The target is bacterial 2-C-methyl-D-erythritol 2,4-cyclodiphosphate synthase.

Target sequence: MRVGLGYDIHRLVTGRKLVLGGVEIPFEKGLDGHSDADVLVHAVCDAVLGAAGMDDIGAHFPETDDRFRDIRSLLLLEEVRNMISGKGFAVINIDATVIAQAPRLGSYREAMEKNIAGALSITSSLVNVKFTTNEKLGPVGTGEGIAAMGIAMVESV

Starting antibody Fv, with heavy (HC) and light (LC) chains each numbered sequentially: VH: EVQLLESGGGLVQPGGSLRLSCAASGFTFDEYHMAWVRQAPGKGLEWVSRIAFYSGLTHYADSVKGRFTISRDNSKNTLYLQMNSLRAEDTAVYYCAGNIYFNVRVGGKLVEVLFEHWGQGTLVTVSS VL: DIQMTQSPSSLSASVGDRVTITCRASQSIYNMLAWYQQKPGKAPKLLIYKASSLQTGVPSRFSGSGSGTEFSLTISGLQPDDFATYYCQQRFVFPHTFGQGTKVEIK

Co-folded model of the target and the binder:
């Protein structure tokens, strides 16, 4: 068994949709980036790649590649699942935390878990998504960005 | 018994539109990715489009991008393909297919198993 | 897009023969390759997935091998029911492209 860690942060800006865990969330700001900037899914991608020893999301899905412009990050997660399957690994479980001062995210938890589990071809009970504030501290705590971290466990197949 | 039944094919003029349907039964439709694959008369298989079971995520072959729209209605167990601006080269049998990988434990080892189902196809002819 | 090239385009063989069809990908697809059998007027039937995993209900005379860019489908002890066209498909990245097909004819 092998474990990987992922971390990502994106700036909140006006004029963007807020997408987390593949769920569009009503809010006055969204996350900035080349893709849909889904910080939770990006952190999970990095965790899964890290568990398989395959670098990070940026190494595989460069921002300079027009194939990935405005792409939904859940597609990248499905591709990461295919990559690790090709190296002889399968995902066992995911544990993740979204760090956001606003908006409140708890009502979207099950949809996020279902989306992540679906992209990884695991049951949603093997994906846990948690939420916390940053206690009004720093850029996340002042509403300038949203961060996420994830842990993935994989097994040789 | 698993079934995928395509309908909505027929003869249409170039520039016209058709909507294909695929009615599913015998499996948990909302847990499967769904796809359209076509085959022109006497030719090979061509992947056309796919819609994921999660998040409405869709993909298209370049040859149909901007003209075709894949969609699904999980409450009706039905997959759709809206085809606009049809061309002679869109003439083909259109197959509906569904797939999902599951991880199962066999002898203490985790094994990835593919489940896949196909319909029998519906013919679309684009001709004056 | 990843191009899939099958060889040969067609072959003729006798019942009992061992036949091999090859498929080459234009870039690595790891083991994310499927093989299909299609008979005239019928939908494709999945035989092999992940390069070498035999689909449930497929006779054991079918086997798949390969990884990376080079793959093979082997039929050991060809039967009359095996007259068909065979396709490979990569399932690594979208679009999930097919090879051009190999027609197997019984002498």
């Amino acid at each position: 068994m092998r474990v990987g860690l992922g971390y990502d942060i994106h700036r909140l800006v006006t004029g963007r949709k807020l997408v987390l865990g593949g769920v569009e969330i009503p809010f006055e700001k969204g996350l900035d980036g080349h893709s849909d900037a889904d910080v939770l899914v990006h952190a999970v991608c990095d965790a899964v790649l890290g568990a398989a020893g395959m670098d990070d999301i940026g190494a595989h899905f460069p921002e300079t590649d027009d194939r990935f412009r405005d792409i939904r990050s859940l597609l990248l997660l499905e591709e990461v699942r295919n990559m690790i399957s090709g190296k002889g690994f399968a995902v066992i479980n995911i544990d993740a935390t979204v760090i956001a001062q606003a908006p409140r995210l708890g009502s979207y938890r099950e949809a996020m878990e279902k989306n992540i589990a679906g992209a990884l071809s695991i049951t949603s009970s093997l994906v846990n998504v948690k939420f916390t504030t940053n206690e009004k501290l720093g850029p996340v705590g002042t509403g300038e960005g949203i961060a996420a971290m994830g842990i993935a466990m994989v097994e040789s197949v | 018994e698993v079934q995928l039944l395509e309908s909505g094919g027929g003869l249409v003029q170039p520039g016209g539109s058709l909507r294909l349907s695929c009615a599913a039964s015998g499996f948990t439709f909302d847990e499967y990715h769904m796809a359209w694959v076509r085959q022109a008369p006497g030719k090979g298989l061509e992947w056309v489009s796919r819609i994921a079971f999660y998040s409405g995520l869709t993909h298209y072959a370049d040859s149909v991008k901007g003209r075709f729209t894949i969609s699904r209605d999980n409450s009706k167990n039905t997959l759709y393909l809206q085809m606009n601006s049809l061309r002679a080269e869109d003439t083909a049998v259109y197959y509906c297919a569904g797939n999902i990988y599951f991880n199962v434990r066999v002898g203490g080892k985790l094994v990835e198993v593919l489940f896949e189902h196909w319909g029998q196809g519906t013919l679309v002819t684009v001709s004056s | 897009d990843i191009q899939m090239t099958q060889s040969p385009s067609s072959l003729s063989a006798s019942v009992g023969d061992r036949v091999t069809i090859t498929c080459r990908a234009s870039q690595s697809i790891y083991n994310m390759l499927a093989w299909y059998q299609q008979k005239p007027g019928k939908a494709p039937k999945l035989l092999i997935y992940k390069a070498s995993s035999l689909q449930t209900g497929v006779p054991s005379r079918f086997s798949g091998s390969g990884s990376g860019t080079e793959f093979s489908l082997t039929i050991s002890g060809l039967q009359p029911d095996d007259f068909a066209t065979y396709y490979c498909q990569q399932r690594f990245v979208f679009p999930h492209t097919f090879g051009q097909g190999t027609k197997v004819e019984i002498k």

All structures and binding effects here are model predictions, and experiments might show otherwise.

## Step 1: HC S55P/L110G

HC Ser55, in CDR-H2, hydrogen-bonds to target Arg72, while HC Leu110, in CDR-H3, packs against target Glu155 and Val157. Does the S55P/L110G variant bind more tightly than the baseline, our starting design?

Prediction: No, far less tightly. No reliable binding pose emerges. Proline may distort its loop, and glycine removes a packing side chain, but their effects cannot be separated.

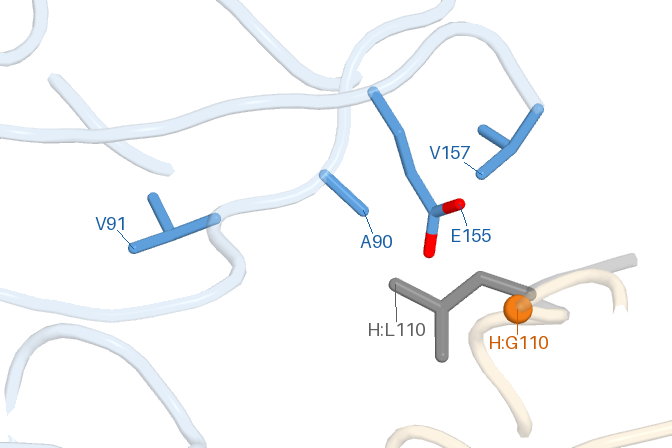
HC L110G near target Glu155 and Val157, with the old side chain gray, the new one orange and target residues blue. These views use one predicted model apiece and draw its polar contacts as dashes; the text counts only contacts that most of the models share.

## Step 2: HC R105N/LC F92R

HC Arg105 forms a salt bridge with target Glu155. LC Phe92, in CDR-L3, rests on target Asn82 and Met83, its backbone hydrogen-bonding to Asn82. Should R105N/F92R be considered a downgrade?

Prediction: Yes, a large one. HC Asn105 finds no stable partner. LC Arg92 keeps the backbone bond and pairs with target Glu79, but loses the ring's packing, and LC Val93 leaves Glu79. The new salt bridge apparently cannot repay these losses.

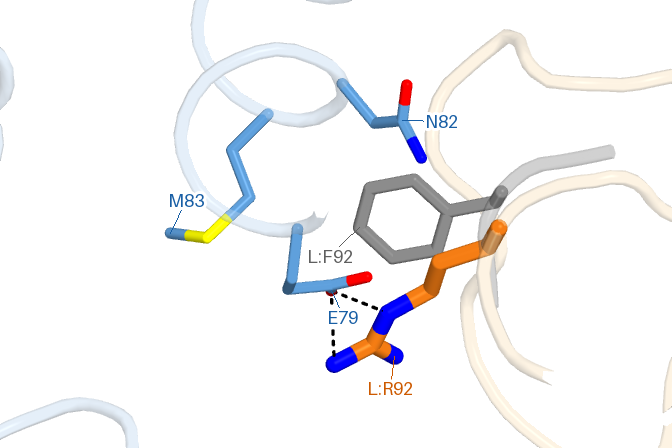
LC F92R beside target Glu79, Asn82 and Met83.

## Step 3: HC Y54W/L110V

HC Tyr54 lies against target Leu74, Asn115, Gly118 and Ala119 and hydrogen-bonds to Glu78. HC Leu110 contacts target Glu155 and Val157. For binding, is Y54W/L110V an improvement or a regression?

Prediction: A regression. Both replacements keep their packing partners, but the bond to target Glu78 disappears. Losing tyrosine's hydroxyl is a plausible cause, though the shorter valine may contribute.

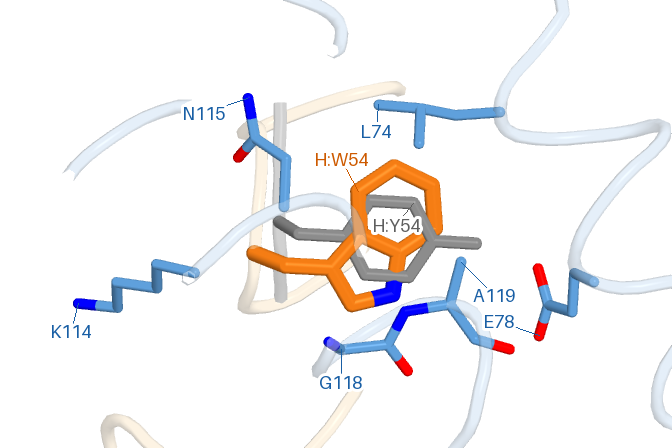
HC Y54W among target Leu74, Glu78, Asn115, Gly118 and Ala119.

## Step 4: HC S55A/LC M32Q

HC Ser55 hydrogen-bonds to target Arg72, and LC Met32, in CDR-L1, leans on target Asn82. Does S55A/M32Q impair binding?

Prediction: No, it improves binding. HC Ala55 bonds to target Arg72 through its backbone, so the hydroxyl seems dispensable. LC Gln32 keeps the packing and adds a hydrogen bond to the target Asn82 backbone, while LC Asn31 gains one to the target Ser85 backbone. An amide plausibly suits this polar helix surface, although neither edit is tested alone. Both enter the baseline.

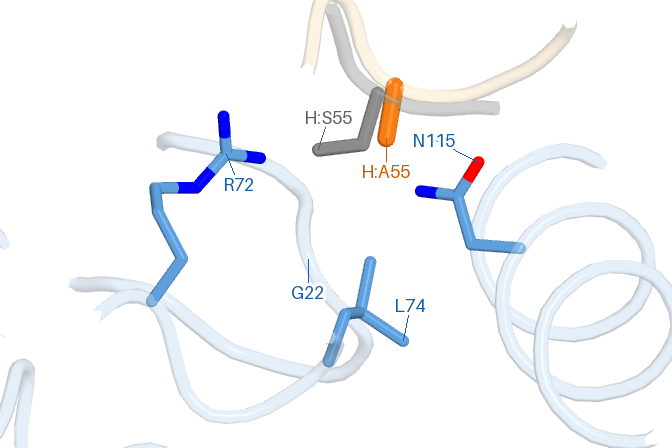
HC S55A near target Arg72, Leu74 and Asn115.

## Step 5: LC F94Y

LC Phe94, in CDR-L3, sits against target Leu75. Might F94Y be expected to bind more poorly?

Prediction: No, binding should be similar. LC Tyr94 gives up target Leu75 and only grazes Glu78, suggesting that the ring's contact with Leu75 contributes little. The baseline keeps phenylalanine.

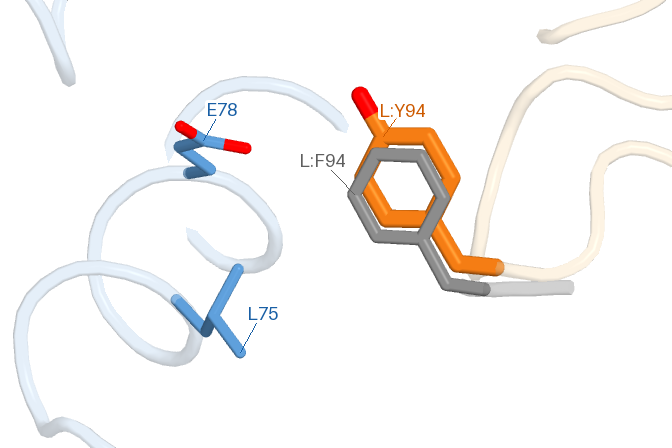
LC F94Y with target Leu75 and Glu78.

## Step 6: HC Y54L/A55D

HC Tyr54 combines packing around target Leu74 and Gly118 with its bond to Glu78, and the HC Ala55 backbone bonds to target Arg72. Does Y54L/A55D make a weaker binder?

Prediction: Yes, much weaker. HC Leu54 contacts only target Lys114 and Asn115, and HC Asp55 holds nothing consistently. HC Phe102 and Asn103 pick up target Thr123 and Val91, while LC Tyr30 loses target Met54. The binder seems to shift once CDR-H2 loses its hold.

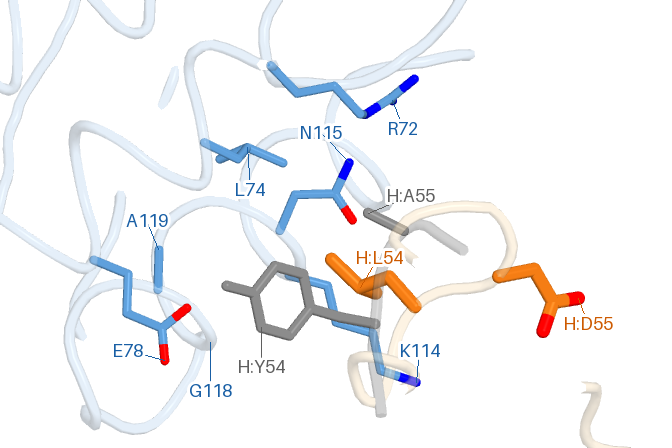
HC Y54L/A55D amid target Arg72, Leu74, Glu78, Lys114 and Asn115.

## Step 7: HC F53R

HC Phe53, in CDR-H2, covers Gly118 on a target helix. Does the F53R variant bind more tightly than the baseline?

Prediction: Yes, more tightly. HC Arg53 hydrogen-bonds to the target Gly118 backbone. Glycine leaves its main chain accessible, which probably favors a long hydrogen-bond donor over a phenyl ring. The gain comes even though HC Tyr54 loses target Asn115 and HC Ala55 loses its bond to target Arg72. F53R joins the baseline.

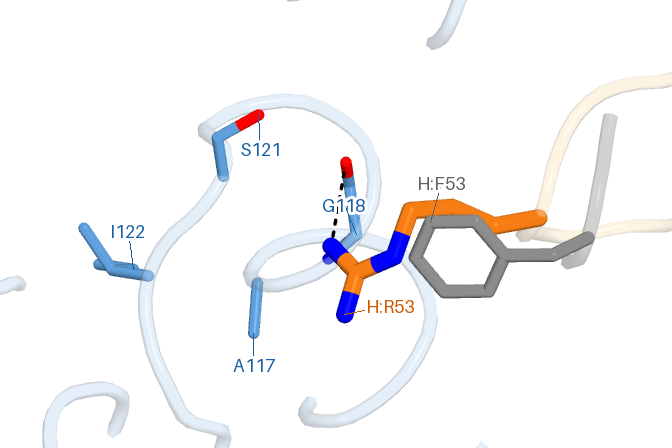
HC F53R near target Ala117, Gly118, Ser121 and Ile122.

## Step 8: HC A55T

HC Ala55 now only brushes target Arg72, Leu74 and Asn115. Is A55T a downgrade from the baseline?

Prediction: Yes, a severe one. HC Thr55 presses against target Leu74 and Asn115, but HC Tyr54 loses Leu74 and Glu78 and meets Lys114 instead. New light-chain hydrogen bonds to target Asn82 and Gly86 do not compensate. The branched side chain probably crowds the tyrosine out of position.

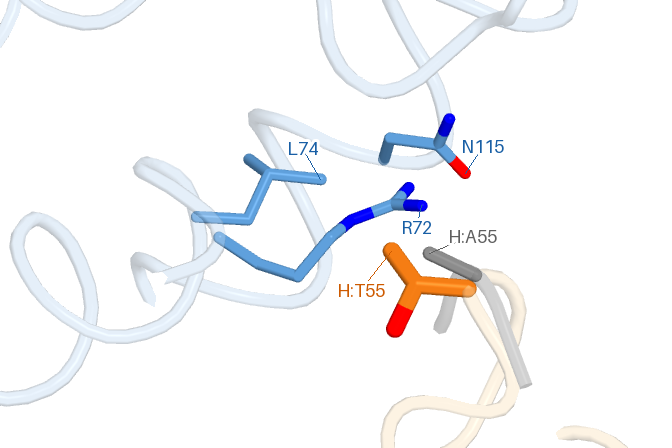
HC A55T beside target Arg72, Leu74 and Asn115.

## Step 9: HC I100Q/LC Y30D

HC Ile100, in CDR-H3, just reaches target Ser121. LC Tyr30, in CDR-L1, packs against target Met54 and Met83. Does I100Q/Y30D mark an improvement or a regression in binding?

Prediction: A regression. HC Gln100 remains peripheral, and LC Asp30 merely skims target Met83 and Gly86. HC Tyr54 and Ala55 engage target Asn115, but HC Arg53 loses its bond to target Gly118. A short, charged side chain likely suits the methionines poorly, though I100Q may share responsibility.

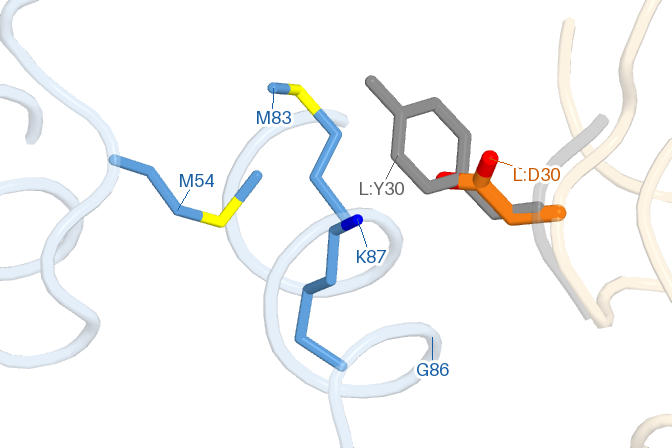
LC Y30D with target Met54, Met83, Gly86 and Lys87.

## Step 10: HC E112Q/LC Q32L

HC Glu112, in CDR-H3, forms a salt bridge with target Arg81, hydrogen-bonds to Ser85 and touches Ala90. LC Gln32 packs against target Asn82 and bonds to its backbone. Does E112Q/Q32L impair binding?

Prediction: Yes, heavily. HC Gln112 retains only the bond to target Ser85, and LC Leu32 keeps only its packing. HC Tyr101 also leaves target Arg81, and HC Arg53 loses its bond to target Gly118, though some contacts form elsewhere. Removing both a charge and a hydrogen-bond donor probably loosens the grip on this polar surface.

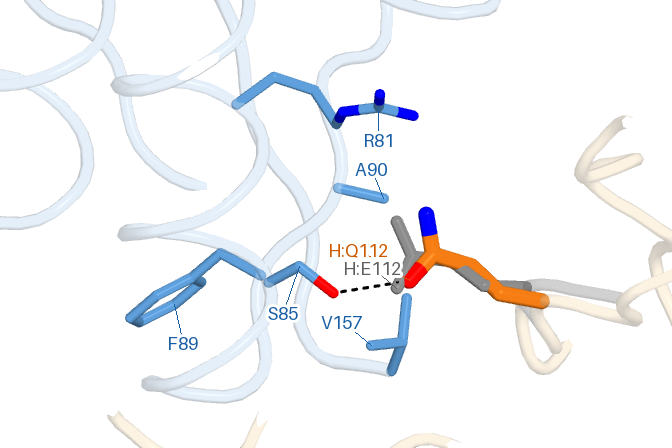
HC E112Q near target Arg81, Ser85 and Ala90.

## Step 11: HC G108E

HC Gly108, in CDR-H3, makes only glancing contact with target Glu155. Should we expect poorer binding from G108E?

Prediction: No, it should be about the same. HC Glu108 stays marginal, and HC Glu112 adds contact with target Val157. The new carboxylate presumably faces solvent, avoiding repulsion from target Glu155. The edit is not carried forward.

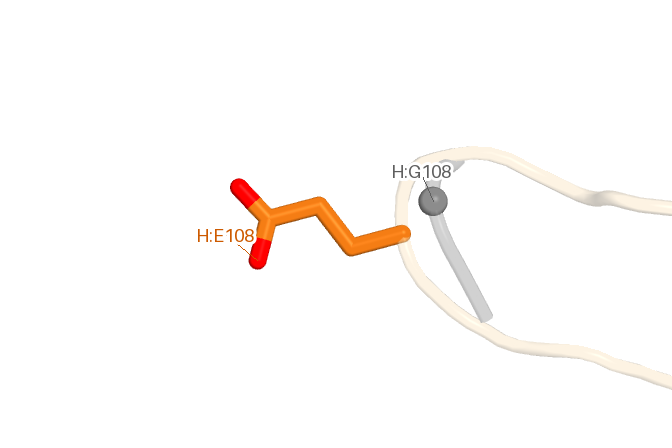
HC G108E, with no target residue near enough to draw.

## Step 12: HC Y54R

In this baseline, HC Tyr54 hydrogen-bonds to target Glu78 and the Leu74 backbone, and nestles against both residues, Gly118 and Ala119. Does Y54R weaken the binder?

Prediction: Yes, greatly. Although arginine could in principle pair with target Glu78, HC Arg54 contacts only target Lys114. LC Phe92 regains its backbone bond to target Asn82, to little avail. This single edit suggests that the site needs tyrosine's flat ring and precisely placed hydroxyl.

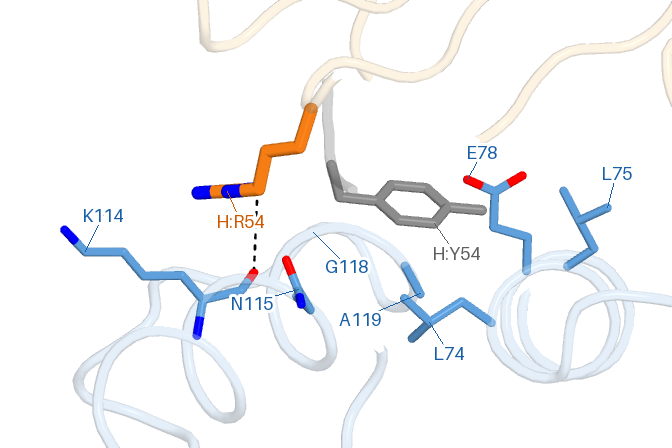
HC Y54R among target Leu74, Glu78, Lys114, Gly118 and Ala119.

## Step 13: HC R50S/Y101N

HC Arg50, in CDR-H2, forms a salt bridge with target Glu78, and HC Tyr101, in CDR-H3, lies against target Arg81. Does the R50S/Y101N variant bind more tightly than the baseline?

Prediction: No, much less tightly. HC Ser50 has no lasting contact, and HC Asn101 hardly reaches target Arg81 and Ser121. CDR-H2 gains contacts with target Leu75 and Asn115, but the bonds from HC Arg53 to target Gly118 and from HC Glu112 to target Ser85 vanish. Both replacements seem too short to stand in for the originals.

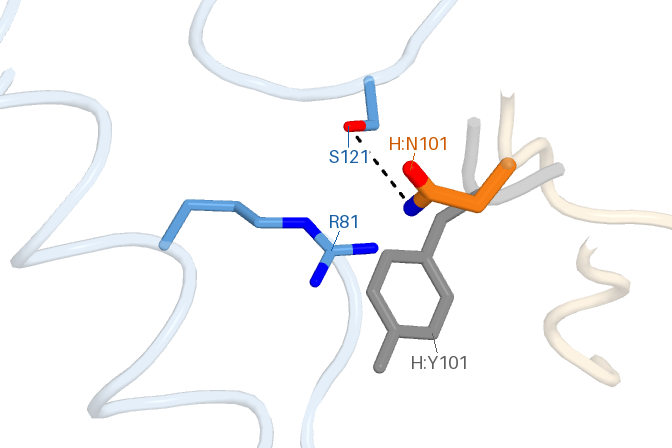
HC Y101N beside target Arg81 and Ser121.

## Step 14: HC Y54W/A55G

HC Tyr54 bonds to target Leu74 and Glu78, while HC Ala55 lightly touches target Arg72, Leu74 and Asn115. Would Y54W/A55G count as a downgrade?

Prediction: Yes, a major one. HC Trp54 bonds to target Asn115 and packs against it and Gly118, abandoning Leu74 and Glu78. HC Gly55 makes no steady contact, and HC Arg53 loses its bond to target Gly118. As in step 3, tryptophan fails to bond to Glu78, and glycine may further loosen the loop.

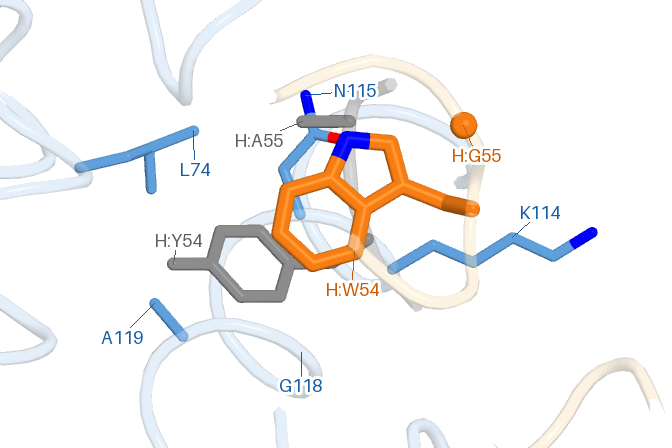
HC Y54W/A55G near target Leu74, Asn115 and Gly118, with the old binder laid onto the new pose.

## Step 15: LC F94L

LC Phe94 still rests on target Leu75. In terms of binding, is F94L an improvement or a regression?

Prediction: An improvement. LC Leu94 scarcely meets target Leu75, while LC Phe92 recovers its backbone bond to target Asn82. A smaller side chain may let CDR-L3 settle, but the contacts do not fully explain the gain. F94L is kept.

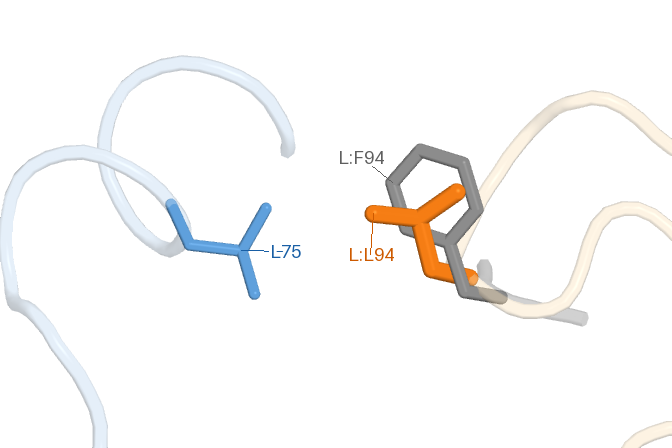
LC F94L next to target Leu75.

## What this target wants

The best design carries HC F53R/S55A and LC M32Q/F94L. It has a confidently modelled interface and is predicted to bind far better than the starting antibody.

Final sequence: VH: EVQLLESGGGLVQPGGSLRLSCAASGFTFDEYHMAWVRQAPGKGLEWVSRIARYAGLTHYADSVKGRFTISRDNSKNTLYLQMNSLRAEDTAVYYCAGNIYFNVRVGGKLVEVLFEHWGQGTLVTVSS VL: DIQMTQSPSSLSASVGDRVTITCRASQSIYNQLAWYQQKPGKAPKLLIYKASSLQTGVPSRFSGSGSGTEFSLTISGLQPDDFATYYCQQRFVLPHTFGQGTKVEIK

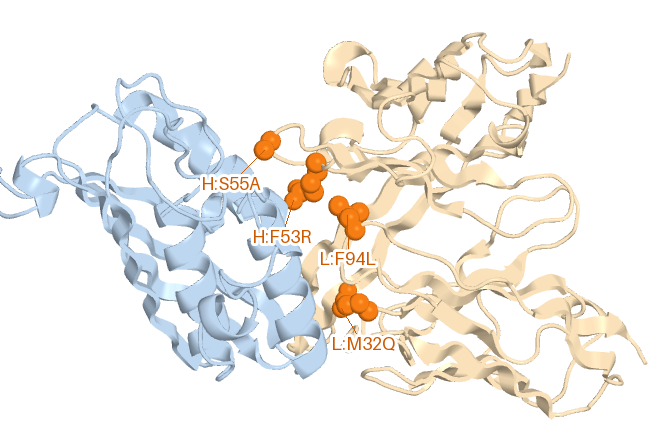
The whole final complex, with the target pale blue, the binder pale orange and side chains that differ from the start as orange spheres.

Above all, the predictions favor tyrosine at HC 54, packing between target Leu74 and Gly118 while bonding to Glu78. Every variant replacing it fares worse. Beside it, they favor arginine at HC 53, donating a hydrogen bond to the target backbone, and a small alanine at HC 55.

They also favor keeping complementary charges: HC Arg50 with target Glu78, HC Glu112 with target Arg81, and HC Arg105 with target Glu155. Packing comes from aromatic rings at HC 101, LC 30 and LC 92, against target Arg81, Met54 and Met83, and from HC Leu110 against target Val157. Glutamine at LC 32 appears to suit target Asn82. The evidence for all these positions comes from paired edits, so their individual weights are uncertain.

At the margins, leucine is preferred to an aromatic ring at LC 94, and HC 108 tolerates glutamate. The predictions argue against branching at HC 55, stripping charge from the salt bridges, and any new contact that comes at the cost of displacing HC Tyr54.